# Antibody contacts on an immunity protein 35 domain

A phenylalanine on a short helix marks this site on the immunity protein 35 domain-containing protein, with strands and loops forming the surrounding surface. The binder is an antibody Fv. All structures and outcomes here come from computer prediction, and none has been confirmed by experiment.

Target sequence, possibly one domain of the protein: MLFQDAYEAAQRYLDEHMRSTHKMEIVVASCAEYPGAWVFGYNTRRFLADGDLMATLVGNGPVVVPKDGGAIYLGSSASPIADQLA

Starting design: VH: QVQLQQSGPRLVRPSQTLSLTCAISGDSGSSSYSDYSWIRQSPSRGLEWLGRTAIGENRRNDYAVSVKSRITVNPDTSRNQFTLQLNSVTPEDTALYYCARLHLGYGLGSPAFGYWGQGTLVTVSS VL: QSALTQPASVSGSPGQSITISCTGTSSNIGGYDFVSWYQQHPDKAPKVLLYEVNKRASGVSSRFSGSKSGNTASLTISGLQAEDQADYHCSSPANSTSFVFGGGTKLTVL

Binder residues are marked HC for the heavy chain or LC for the light chain, and unmarked residues belong to the target. Numbering is sequential along each chain and follows no antibody scheme.

At the start, that phenylalanine, F47, lies against HC Y33 and HC L104. CDR-H2 hydrogen-bonds along L48 to G51, CDR-H3 reaches the strand residues A29, G41 and N43, and the light chain covers L53, M54, T56 and V58. Each candidate is built from the running best and compared with it.

## CDR-H3 at the target's strands

HC G109P is predicted to impair binding and is dropped. The glycine only grazes N43, T56, L57 and N60. Proline restricts the backbone and may not suit the loop in this sequence context, but the variant cannot be placed reliably, so the cause is uncertain.

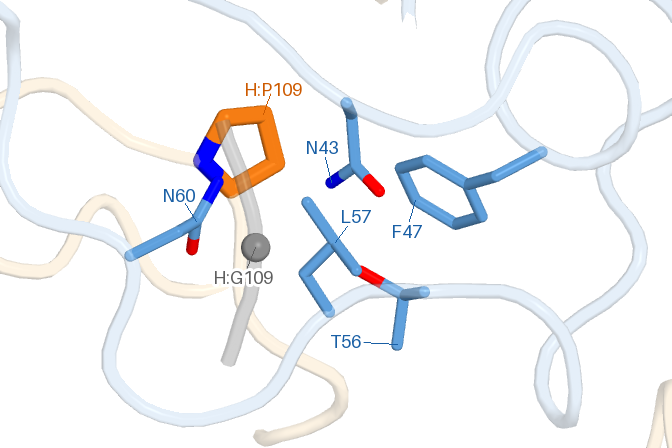
HC G109P is laid onto the earlier pose, with the old residue in gray, the new one in orange and target N43, F47, T56, L57 and N60 in blue. Dashes in these pictures mark polar contacts in a single prediction; the text follows the consensus of the predictions, so the two can differ.

HC L108V with LC F34L ranks higher and becomes the running best. The valine keeps the former leucine's contacts with A29 and G41 and its backbone hydrogen bond to N43, and adds L48. LC L34 retains T56 but gives up V58. Elsewhere HC S30 gains a hydrogen bond to the C31 backbone, while bonds to L48 and N60 disappear. Smaller hydrophobic groups may settle more comfortably here, though neither substitution can be credited alone.

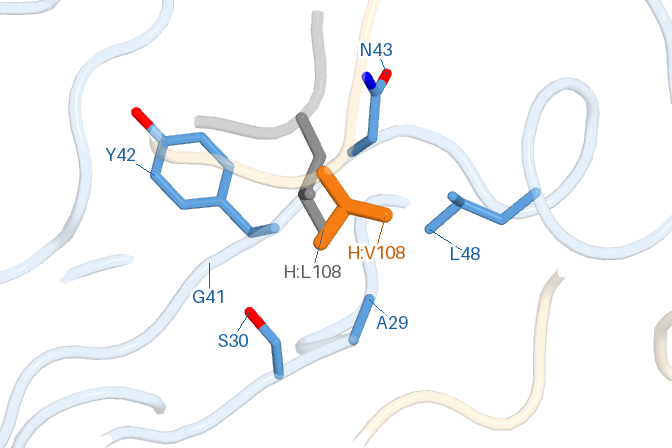
HC L108V is shown with target A29, G41, N43 and L48.

## Around the S77 loop

HC Y106H with LC Y51T leaves the ranking about the same, so the running best stays. HC Y106 lies against P62 and the stretch from S77 to P80. Histidine covers less of this surface but hydrogen-bonds to the S79 backbone, possibly an even trade. LC Y51, in the framework, only brushes S77, and threonine makes no lasting contact.

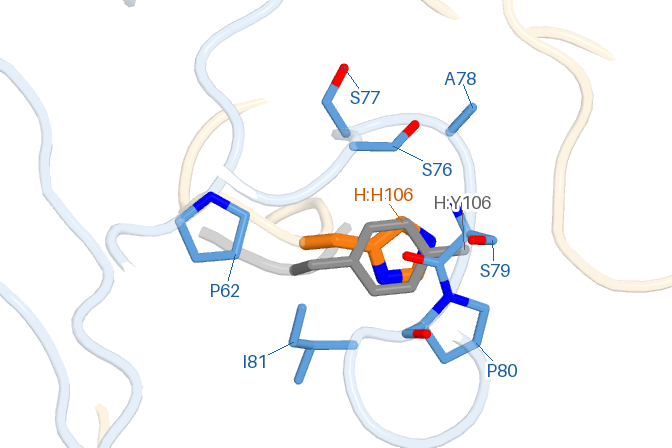
HC Y106H appears beside target P62 and S76 through I81.

With LC S58M and LC N95F, the modelled interface deteriorates, and neither is kept. Methionine turns a marginal contact with P80 into packing against S79 and P80, while phenylalanine loses the asparagine's light touch on L53 and M54. HC Y106 gains I81 but leaves S77 and A78, and HC V108 leaves A29. These losses may outweigh the gains, but the two substitutions cannot be separated.

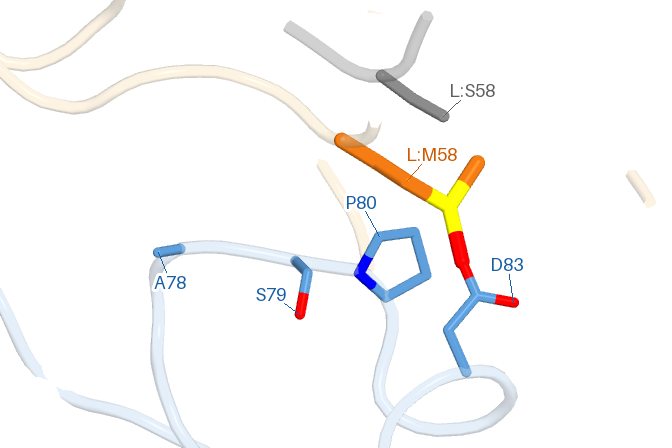
LC S58M is shown near target A78, S79, P80 and D83.

HC Y106F makes little difference to predicted binding and is not adopted here. Without its hydroxyl, the ring leaves P62 and the S77 loop and merely skims S30 and I81. The tyrosine's broad contact therefore seems to contribute less than its extent suggests.

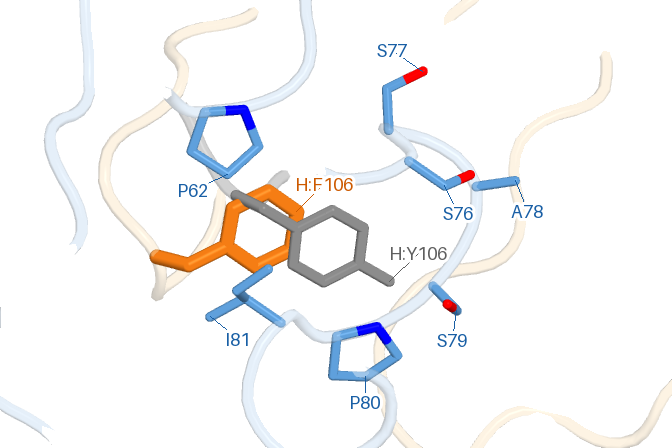
HC Y106F is drawn with target P62 and S76 through I81.

HC Y106H alone ranks about level with the running best, which stands. This time histidine exchanges the tyrosine's packing for a hydrogen bond to target Y34. Different rings with different partners fare alike, suggesting a tolerant position.

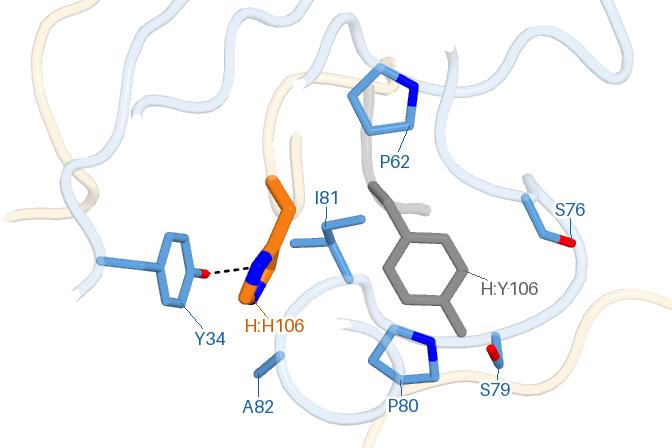
HC Y106H appears with target Y34, P62, S79 and P80.

## The helix and the flanks of the site

HC S30F with HC R52S is predicted to weaken binding sharply, and the pair is discarded. HC F30 still bonds to C31, backbone to backbone. Serine, however, replaces neither the arginine's hydrogen bond to the G51 backbone nor its packing against L53, and HC E57 and HC N58 lose their hold on A49. A loosened CDR-H2 is a plausible cause, although the phenylalanine may contribute.

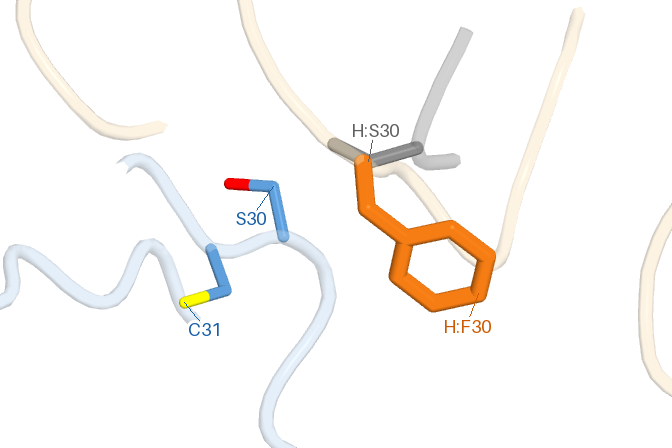
HC S30F is shown beside target S30 and C31.

LC N95W ranks lower and is set aside. Asparagine sits at the fringe of L53 and M54, whereas tryptophan finds no stable partner. LC P93 also loses M54 and HC S30 loses its bond to C31, despite new bonds elsewhere to A29 and S77. Together with the earlier phenylalanine, this suggests that a bulky ring here disturbs CDR-L3 without adding contact.

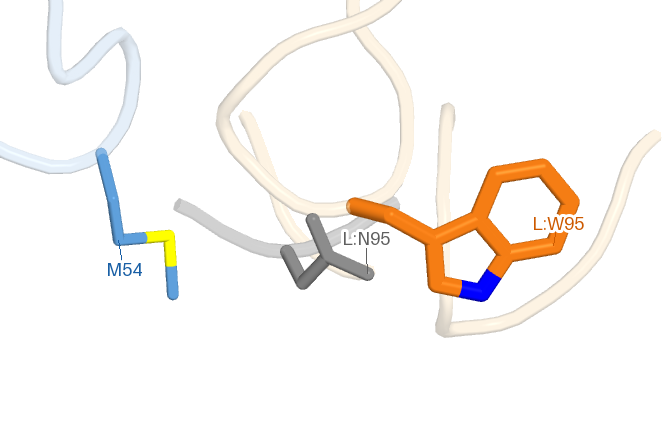
LC N95W is drawn near target M54.

## CDR-H3 between the strands and F47

Combining HC Y106F and HC G109P is predicted to strengthen binding, and both enter the running best. HC F106 trades the tyrosine's packing for a backbone hydrogen bond to S30. Where glycine made only glancing contact, proline rests against A29, G41 and Y42 and takes over the backbone bond to N43 from HC V108. HC L104 also regains F47.

HC Y106F alone was neutral in the same background, so the gain appears to need the proline. Yet proline ranked lower in the starting design, which suggests that its value depends on neighbours such as HC F106 and HC V108.

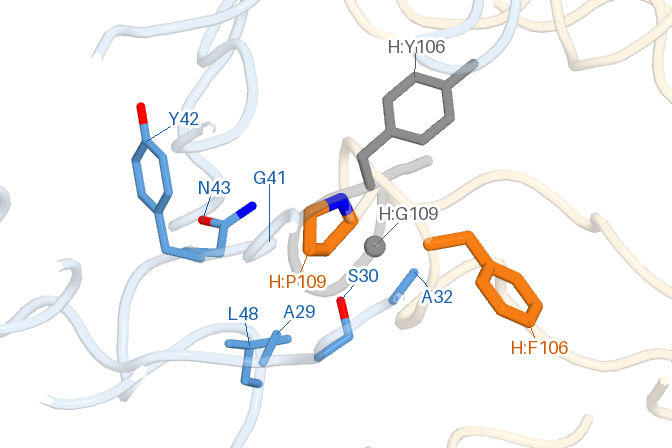
HC Y106F and HC G109P are shown with target A29, S30, G41, Y42 and N43, the old binder laid onto the new pose.

The modelled interface improves with HC S110T, which is carried forward. Serine and threonine both just brush F47, so direct contact does not explain the gain. Nearby, HC H103 replaces HC L104 against F47 and the HC G107 backbone bonds to S30, while HC N58 loses its bond to D50. The branched side chain may act by shaping the loop.

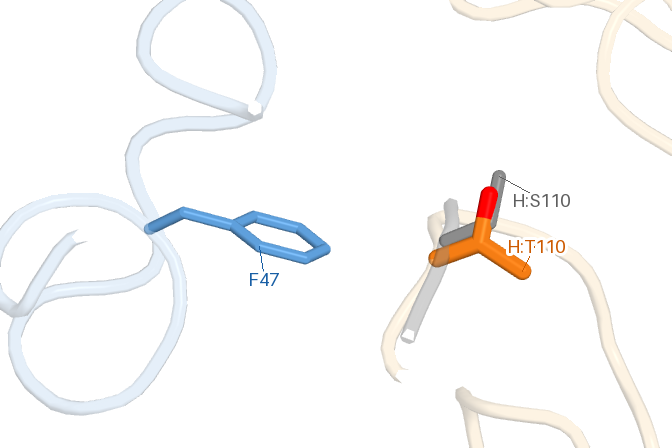
HC S110T appears next to target F47.

HC A54E with HC P111I ranks far lower, leaving the running best in place. The alanine lies at the edge of G51, and the proline rests against F47 and T56. Glutamate might be repelled by the nearby D50 and D52, and isoleucine might alter the bend of CDR-H3. Both ideas are tentative, because the prediction yields no dependable arrangement for this candidate.

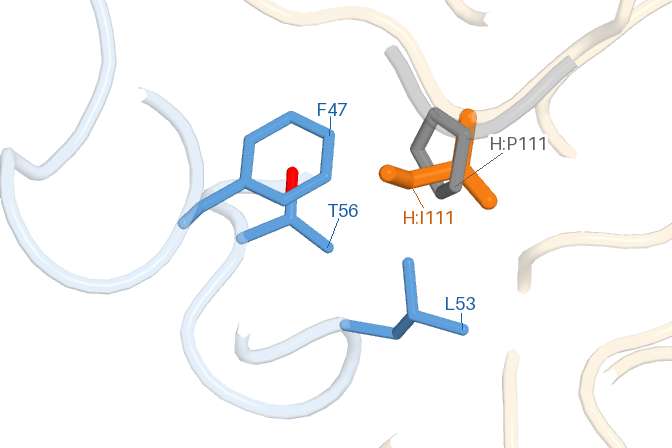
HC P111I is laid onto the earlier pose beside target F47, L53 and T56.

HC P111G is predicted to impair binding severely and is not kept. Glycine loses the proline's contacts with F47 and T56, the binder shifts, and HC H103 also leaves F47. New hydrogen bonds to D50 and N43 do not compensate. Proline probably supplies both a compact nonpolar surface for the target's aromatic ring and a restraint on the loop, and glycine offers neither.

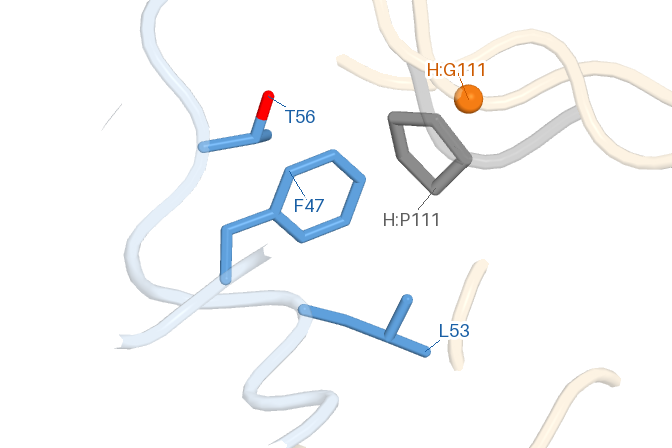
HC P111G is shown with target F47, L53 and T56.

With HC V108L and HC P109G, both returns to starting residues, the modelled interface deteriorates greatly, and the running best stays. Leucine reaches A29 and bonds through its backbone to N43, where valine only grazed S30. Glycine, however, gives up the proline's packing across A29, G41, Y42 and N43, and the binder moves. Losing the proline looks the likelier cause, though this pair does not isolate it.

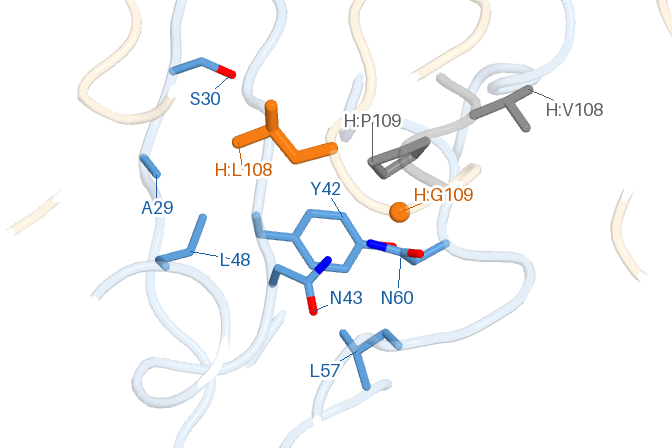
HC P109G and HC V108L appear with target A29, S30, Y42 and N43, the old binder laid onto the new pose.

HC P111L with LC D33N is predicted to weaken binding and is dropped. Leucine keeps F47 and T56 and adds L53, while LC position 33 remains marginal to V58. In CDR-H1, HC S31 loses its bond to A29 and HC Y33 changes partners. If the leucine is responsible, hydrophobic contact alone seems unable to replace the proline's backbone geometry.

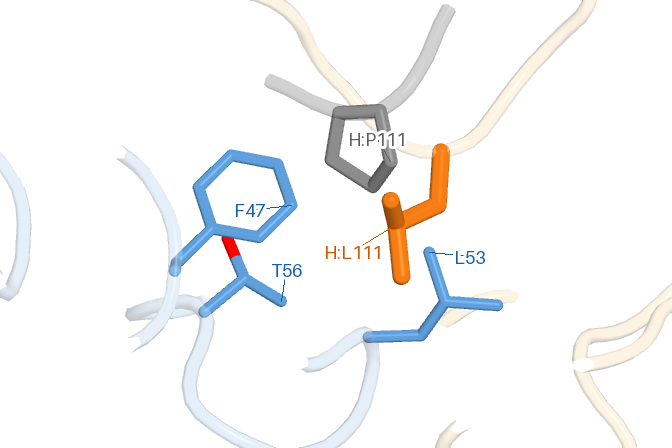
HC P111L is drawn with target F47, L53 and T56.

HC G105A ranks higher and joins the running best. Neither residue makes sustained contact with the target, so the effect is probably indirect, perhaps because alanine narrows the loop's conformations. CDR-H2 renews its hold on the helix, with HC E57 against A49 and HC N58 hydrogen-bonded to A49 and D50. CDR-H1 meanwhile gives up contacts with V27 and A29.

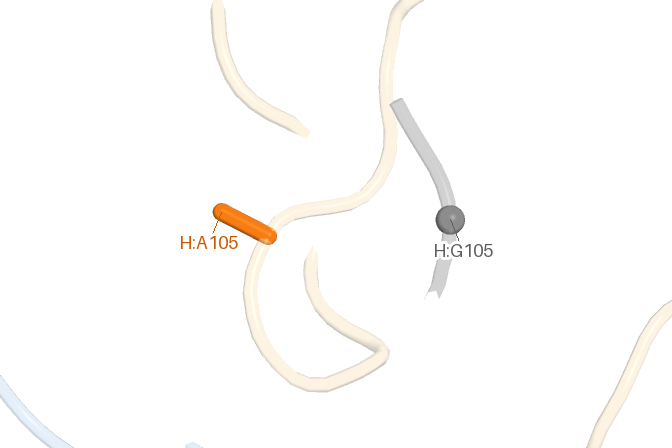
HC G105A is shown with the old binder laid onto the new pose and no target residue close enough to draw.

HC V108S is predicted to impair binding, so valine stays. In the running best, the valine now nestles among A29, G41, Y42 and L48. Serine only skims this patch, and is probably too small and polar for such a largely nonpolar surface.

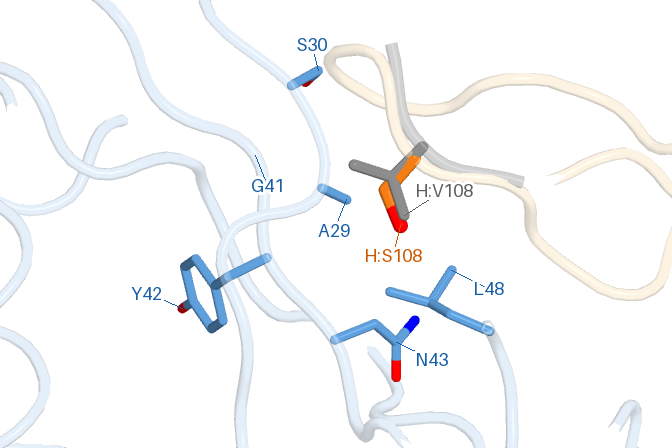
HC V108S appears among target A29, G41, Y42 and L48.

HC V108L leaves predicted binding essentially unchanged and is not adopted. Leucine covers the same patch as valine and adds S30, so either aliphatic side chain seems to serve. This also points to proline loss as the problem in the earlier double reversion, although that candidate lacked HC A105.

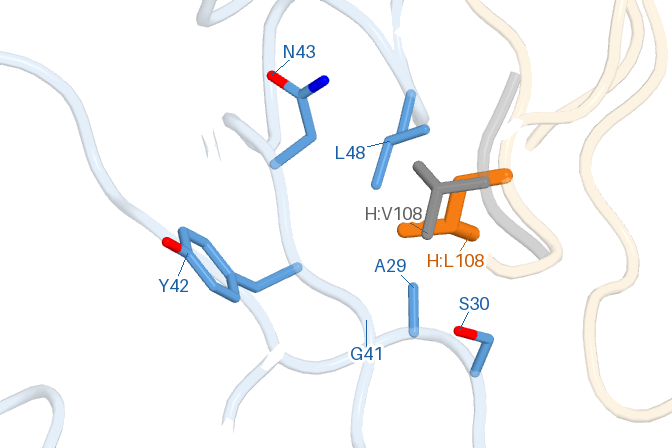
HC V108L is shown among target A29, S30, G41, Y42 and L48.

## The whole interface

The overall best design carries HC G105A, HC Y106F, HC L108V, HC G109P, HC S110T and LC F34L. It ranks far higher than the start, and its interface is predicted with confidence.

Final design: VH: QVQLQQSGPRLVRPSQTLSLTCAISGDSGSSSYSDYSWIRQSPSRGLEWLGRTAIGENRRNDYAVSVKSRITVNPDTSRNQFTLQLNSVTPEDTALYYCARLHLAFGVPTPAFGYWGQGTLVTVSS VL: QSALTQPASVSGSPGQSITISCTGTSSNIGGYDLVSWYQQHPDKAPKVLLYEVNKRASGVSSRFSGSKSGNTASLTISGLQAEDQADYHCSSPANSTSFVFGGGTKLTVL

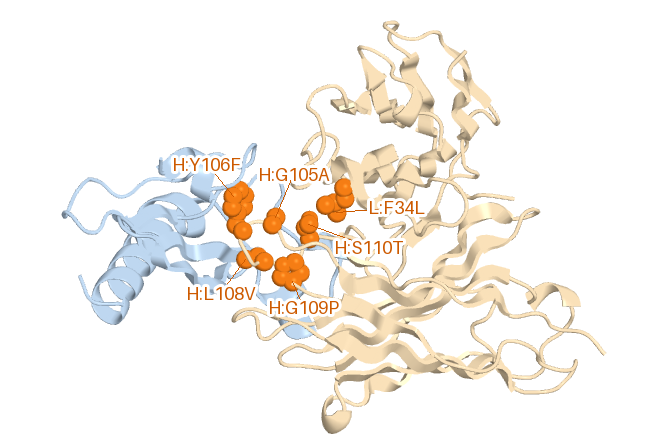
The final complex has the target in pale blue, the binder in pale orange and the side chains that differ from the start as orange spheres.

The predictions favor a hydrophobic, apparently restrained CDR-H3 spanning the strands and the F47 helix. HC position 108 suits valine or leucine against A29, G41, Y42 and L48. Proline is preferred at HC 111, against F47, L53 and T56. With suitable neighbours it is also preferred at HC 109, where it ends up against F47 and L48. Alanine at HC 105 and threonine at HC 110 help with little direct contact, while HC 106 accepts tyrosine, phenylalanine or histidine in the background where they were compared.

Around this core, the best model uses polar CDR-H2 residues: HC R52, HC N58 and HC R60 hydrogen-bond along A49 to G51, and HC E57 forms a salt bridge with R45. Nonpolar surfaces of LC Y32, LC L34, LC P93 and LC F99 cover L53, M54, T56 and V58, with LC S96 and LC E52 bonding to the target backbone. Most of these positions were never varied, so their importance is inferred from the modelled contacts.

The predictions argue against serine at HC 108, replacing either CDR-H3 proline in the final loop, and large aromatics at LC 95. Shortening HC R52 and placing an acid at HC 54 also look unfavorable, though each was seen only alongside another substitution.